Mutations in a nanobody directed at an HPr family phosphocarrier protein

The target, an HPr family phosphocarrier protein from Alphaproteobacteria, has the sequence: MAAVTIQTGALGIKKKVLVTNARGLHARAAAKVVKLSEQFQCDITVRHGDQSASGKSMLDLLMLAATPGSEIEIEAHGADAVNAVDALAALVTRKFDEE

The starting nanobody, numbered sequentially along its chain, is: QVQLVESGGGLVQAGGSLRLSCAASGSIFGLYITGWYRQAPGKQRELVATIDSGGSTNYADSVKGRFTISRDNAKNTVYLQMNSLKPEDTAVYYCRHVQFDDYWIAGYWGQGTQVTVSS

Predicted structure:
């Protein structure tokens, strides 16, 4: 089970999660992140190292190149930010429903 | 394993132009996206432009209309034509290459090339 840390900051809700699926944040996984992110009315940012990506952008997410073992940070701002962060962290934790 | 070598950086006056090159070598396969990021001192790297294996391009708002990304497949080289340069374009420019399919992903960085735009 991946470790998840929730932090509340001035700019939004943040949660760190490990990418533990065998193939990382590849095309199908990124597509699932986009599809889920689009269900929420908030700004969603996914970070890996010095890189950041909109959770609603397939291109941005692929450019993170988050491989297995990567720690990513999910941040959201807006009306349903807590729900978005929780849902996205859960998707990552359950390995994008691939395994 | 993919290696990326950037070139073409330098000092240029505001309003001038530069062309950056990113030569890729090694095992390039699958679908891929190649592009340019830049990092000014004390700031995070930001995406500038990308071109995918199908030729589709994307640009940061701050460079649209001034920068053009292109690719020469025979040379495995991606170019960034930078026109109408401004002092705020001053940064180290890094080539980024990400290759992937439905089941895997791998990303690579170049070492960067300095672009300095003087007023």
């Amino acid at each position: 089970m991946a470790a998840v840390t929730i932090q509340t900051g001035a700019l939004g809700i943040k949660k760190k999660v490990l990418v533990t699926n065998a193939r990382g944040l590849h095309a199908r996984a990124a597509a699932k992140v986009v599809k889920l992110s689009e269900q929420f009315q908030c700004d969603i940012t996914v970070r890996h190292g010095d890189q950041s990506a909109s959770g609603k952008s397939m291109l941005d997410l692929l450019m993170l190149a988050a491989t297995p073992g990567s720690e990513i940070e999910i941040e959201a701002h807006g009306a349903d930010a807590v729900n978005a962060v929780d849902a996205l962290a859960a998707l990552v934790t359950r390995k994008f429903d691939e395994e | 394993q993919v290696q990326l070598v950037e070139s073409g950086g330098g000092l240029v006056q505001a309003g001038g132009s530069l062309r950056l090159s990113c030569a890729a070598s090694g095992s390039i396969f699958g679908l891929y996206i190649t592009g340019w990021y830049r990092q000014a001192p004390g700031k995070q790297r930001e995406l500038v432009a990308t071109i995918d294996s199908g030729g589709s391009t994307n640009y940061a708002d701050s460079v649209k209309g001034r920068f053009t990304i292109s690719r020469d497949n025979a040379k495995n080289t991606v170019y960034l034509q930078m026109n109408s340069l401004k002092p705020e374009d001053t940064a180290v420019y890094y080539c980024r290459h990400v290759q992937f399919d439905d089941y895997w992903i791998a990303g690579y960085w170049g070492q960067g090339t300095q672009v300095t735009v003087s007023s």

All structures and changes in binding described here are computed, not measured.

The first variant carries I105P in the binder's CDR3, where isoleucine rests against target L25, H26, L62 and A65. In the prediction, I105P appears to compromise binding severely, and the starting design remains the running best. No reliable complex emerges. Proline shortens the side chain and restricts the backbone, which this loop may be unable to accommodate.

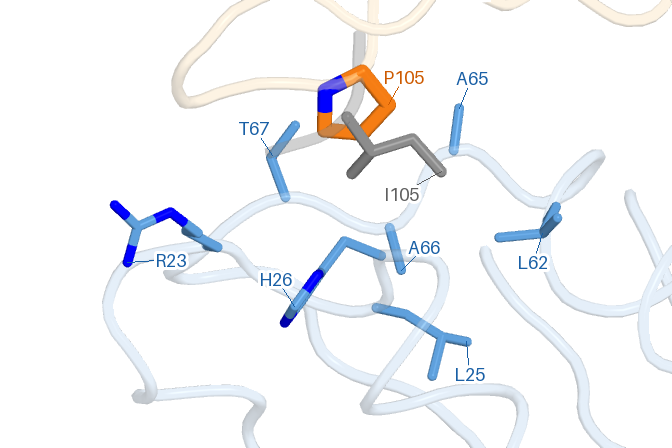
I105P near target L25, H26, L62 and A65, with the old side chain gray, the new one orange and target residues blue. Dashes in these pictures mark polar contacts in a single prediction; some don't hold up in repeat predictions, and the text doesn't count them.

D102G+I105L alters the same isoleucine along with binder D102, which lies against target R28 and hydrogen-bonds through its backbone to target H26. For this binder, predicted association is strongly disfavored relative to the running best. Its placement is uncertain, and either a looser backbone or the changed branching could be responsible.

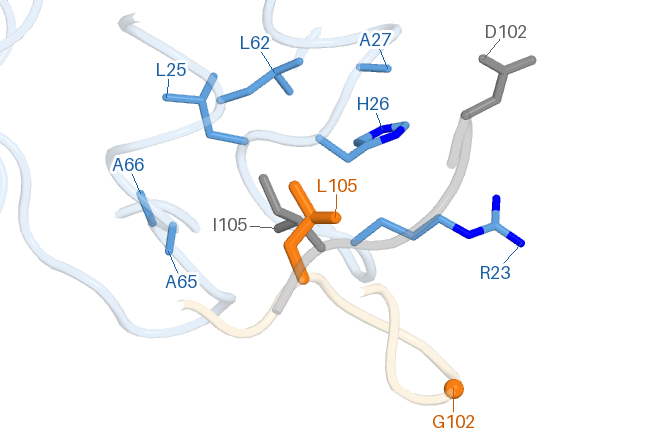
D102G+I105L beside target R23, H26, L62 and A65.

W104G removes a CDR3 tryptophan that only grazes target R23 and H26. On this prediction, the mutation would make binding stronger, and the variant becomes the running best. Glycine makes equally little contact, but its neighbors shift. The backbone of binder D102 now bonds to target R23 instead of H26, binder D101 loses its backbone bond to target A27, and binder Y103 eases away from target R23. The benefit probably comes from letting the loop settle differently.

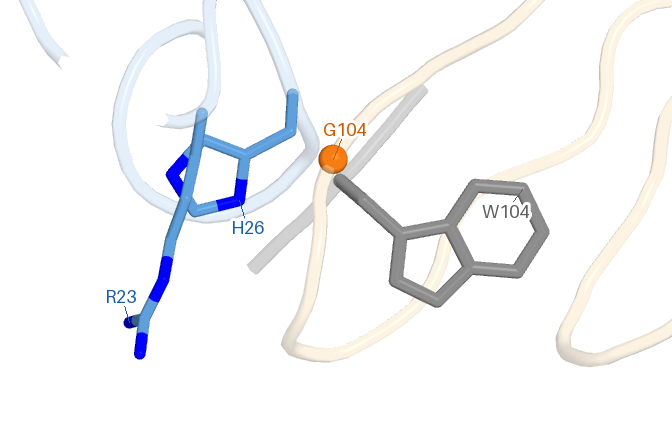
W104G near target R23 and H26.

F100P+Y103M replaces two CDR3 aromatics: F100 sits against target A27 and L62, while Y103 just brushes target A22 and R23. In the model, the pair appears to weaken binding greatly, leaving no dependable pose. Losing the well-seated phenylalanine is the likelier cause, although the mutations are not separated.

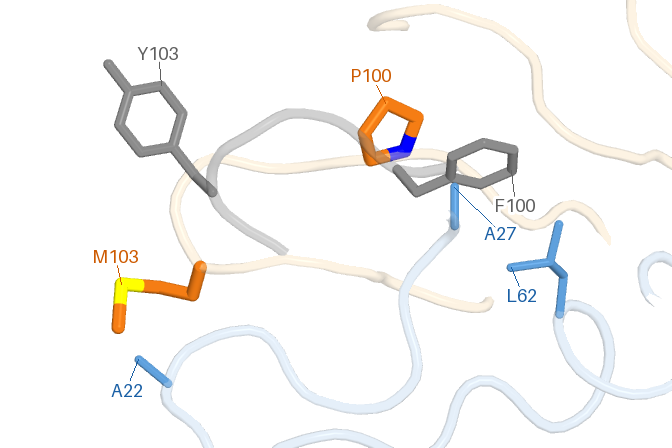
F100P+Y103M near target A22, A27 and L62.

N58S+I105P combines a change in CDR2, where N58 touches target L59, with proline in place of the isoleucine contacting target L25, H26, L62 and A65. Predicted association is favored over the running best, and both mutations are carried forward. Binder S58 still meets target L59, while P105 lies along the target loop at A65, A66 and T67. Binder F100 trades target A27 for H26, and binder D102 exchanges its backbone bond with target R23 for a salt bridge. The proline that fared badly earlier may be accommodated by the adjacent glycine, though a contribution from S58 cannot be excluded.

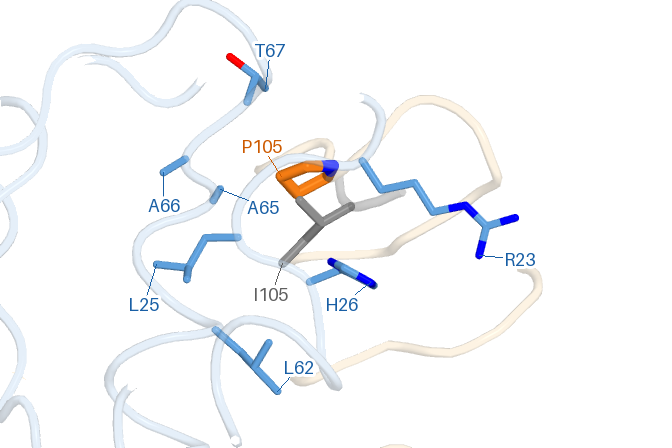
I105P among target L25, H26, L62, A65, A66 and T67.

V98F+D102Y changes a CDR3 valine seated against target M63 and A65, together with the aspartate paired with target R23. The computation suggests much weaker binding, with no trustworthy arrangement of the chains. Phenylalanine may crowd the valine's site, and tyrosine cannot form the salt bridge.

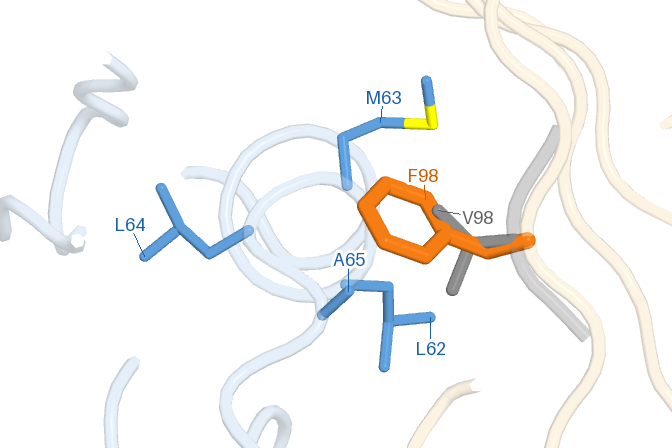
V98F, laid onto the earlier design's pose, near target L62, M63, L64 and A65.

F100Y+D102E adds a hydroxyl to the ring contacting target H26 and L62 and lengthens the acid paired with target R23. The pair appears to compromise predicted binding and is set aside. Binder Y100 keeps the ring's contacts and hydrogen-bonds to the backbone of target L25 and L62, and binder R96 gains a bond to target Q51. E102, however, hardly reaches target R23. The new bonds may fail to repay the lost salt bridge or the cost of burying a hydroxyl.

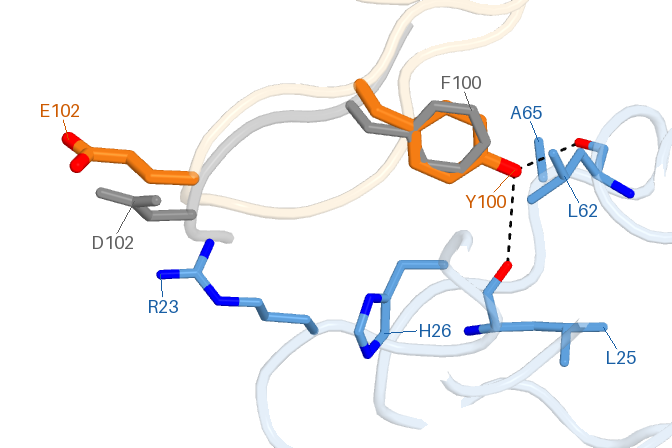
F100Y+D102E beside target R23, L25, H26 and L62.

T50E mutates a CDR2 threonine that leans on L59 in a target helix. For the binder carrying it, modelled association is heavily disfavored relative to the running best. No convincing pose is found, plausibly because the carboxylate would face a hydrophobic surface close to the acidic target D60.

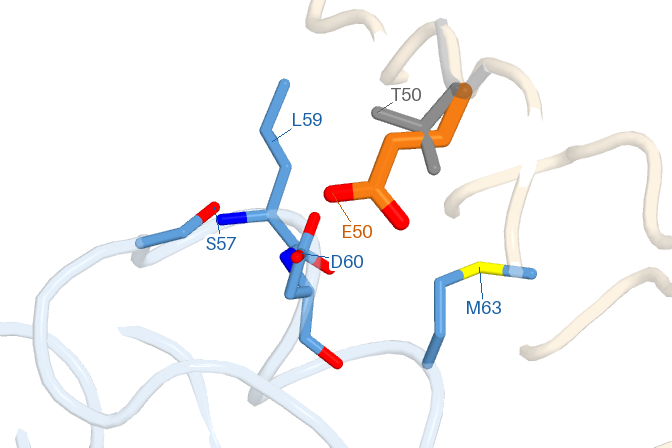
T50E, laid onto the earlier design's pose, near target L59, D60 and M63.

G104W restores tryptophan where binder G104 only skims target R23. On this prediction, binding would be much weaker, and the complex is unresolved. Both variants combining W104 with P105 have now fared badly, which suggests that the proline depends on a small, flexible neighbor.

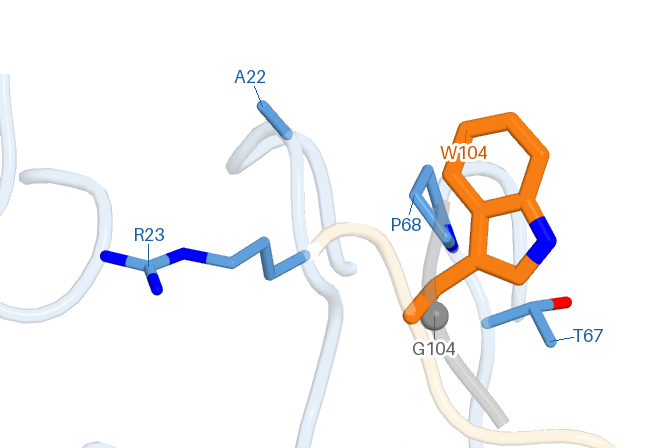
G104W near target A22, R23, T67 and P68.

V98I adds a methylene to the binder valine resting on target M63 and A65. In the calculation, it appears to impair binding severely. The nanobody has no well-defined placement, hinting that this site has little spare room.

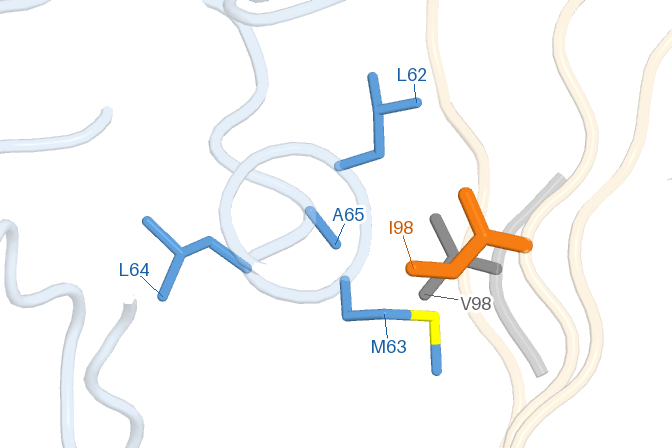
V98I beside target L62, M63, L64 and A65.

D101T replaces a CDR3 aspartate that has only glancing contact with target R23. Predicted association is favored over the running best, which this variant replaces. Threonine is just as peripheral, so the contacts do not explain the gain.

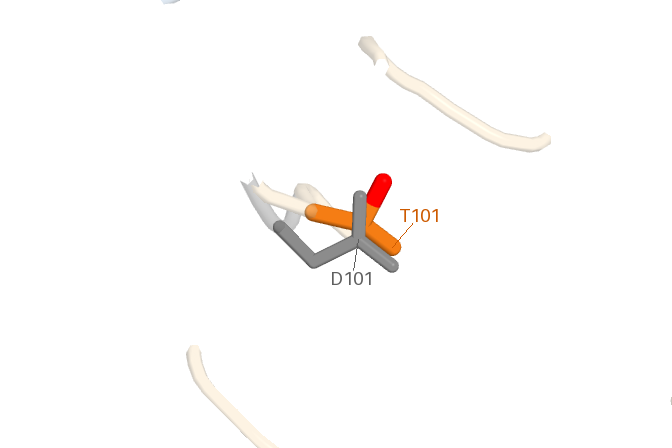
D101T, with no target residue close enough to be drawn.

F100G strips away the binder ring lying against target H26 and L62. According to the model, this would make binding far weaker, and no reliable pose remains. The single mutation supports an anchoring role for F100, although glycine may also loosen the loop.

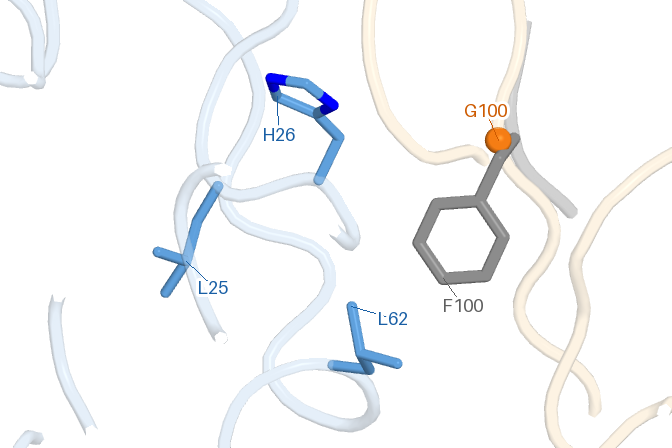
F100G near target L25, H26 and L62.

V98I is next made with T101 present, again replacing the valine against target M63 and A65. It appears to compromise predicted binding, though less drastically than before, and valine stays. Isoleucine keeps the same partners, while binder L47 and T50 gain contact with target M63, and binder S58 with target L59. These additions bring no net benefit, consistent with a site better fitted to valine.

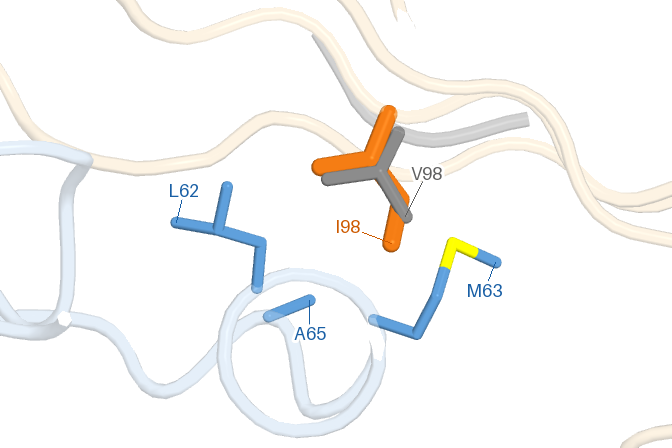
V98I beside target L62, M63 and A65.

F100V+G104M shrinks the binder residue contacting target H26 and L62 and enlarges the glycine lying loosely near target A22, R23 and P68. Computed association is strongly disfavored relative to the running best, with no credible pose. Either mutation could suffice, since one removes the apparent anchor and the other puts bulk beside binder P105.

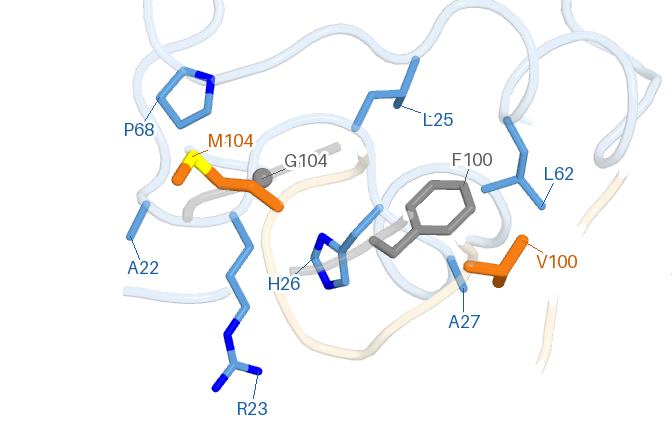
F100V+G104M near target R23, H26, L62 and P68.

G107R introduces a long, charged side chain at a CDR3 glycine that scarcely meets target A65. On this prediction, binding would be much weaker. The pose is indeterminate, perhaps because arginine lacks room or the backbone requires glycine.

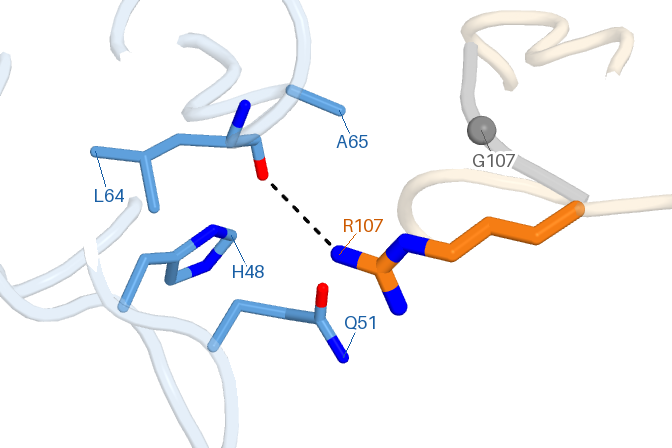
G107R near target H48, Q51, L64 and A65.

D52L+Y103S replaces a CDR2 aspartate with no persistent target contact and a CDR3 tyrosine at the fringe of target A22 and P68. In the model, the pair appears to boost binding, and the variant becomes the running best. Binder L52 settles against target L59, while S103 remains marginal. Binder L47 and T50 gain contact with target M63, and binder S58 with target L59. Exchanging a charge for a hydrocarbon beside this hydrophobic helix is a plausible explanation, but neither mutation is tested alone.

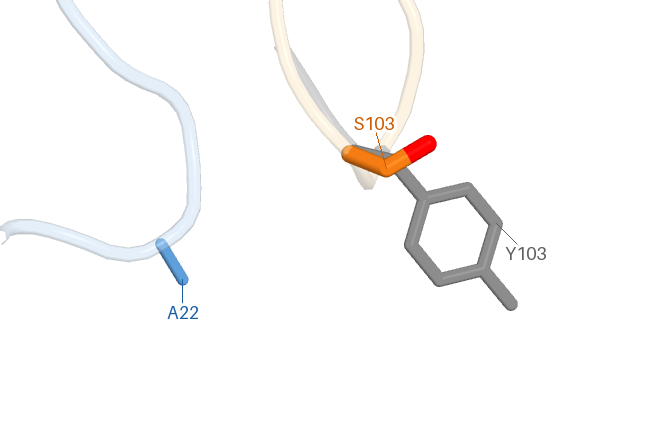
Y103S near target A22.

This variant is the best overall. It carries D52L+N58S+D101T+Y103S+W104G+I105P, has a confidently modelled interface and is predicted to bind far better than the starting nanobody.

Its sequence is: QVQLVESGGGLVQAGGSLRLSCAASGSIFGLYITGWYRQAPGKQRELVATILSGGSTSYADSVKGRFTISRDNAKNTVYLQMNSLKPEDTAVYYCRHVQFTDSGPAGYWGQGTQVTVSS

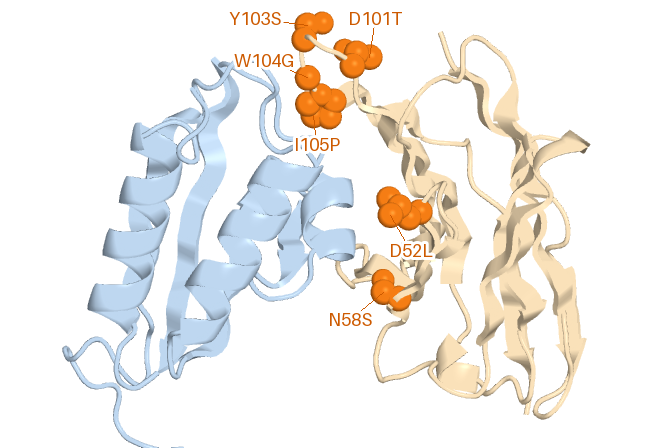
The final complex, with the target pale blue, the binder pale orange and side chains that differ from the start shown as orange spheres.

The predictions favor a binder that covers the target's hydrophobic helix at L59, L62 and M63 with closely fitting, mostly nonpolar side chains. Binder I33 touches all of these, L52 and S58 flank target L59, and Y37, L47, T50 and V98 gather around target M63. Binder F100 supplies a plain aromatic ring against target H26 and L62, and P105 follows the target loop from A65 to T67, apparently provided that glycine precedes it. At the polar sites, binder R96 hydrogen-bonds to the backbone of target M63 and L64, and binder D102 pairs with target R23. Binder W109 rests against target Q51, though it, like I33 and R96, is never varied.

The same predictions argue against an acid at binder position 50, anything larger than valine at 98, loss of the ring at 100, and bulk at 104 or 107. They also lean toward keeping aspartate at 102, although every replacement there comes with a second mutation.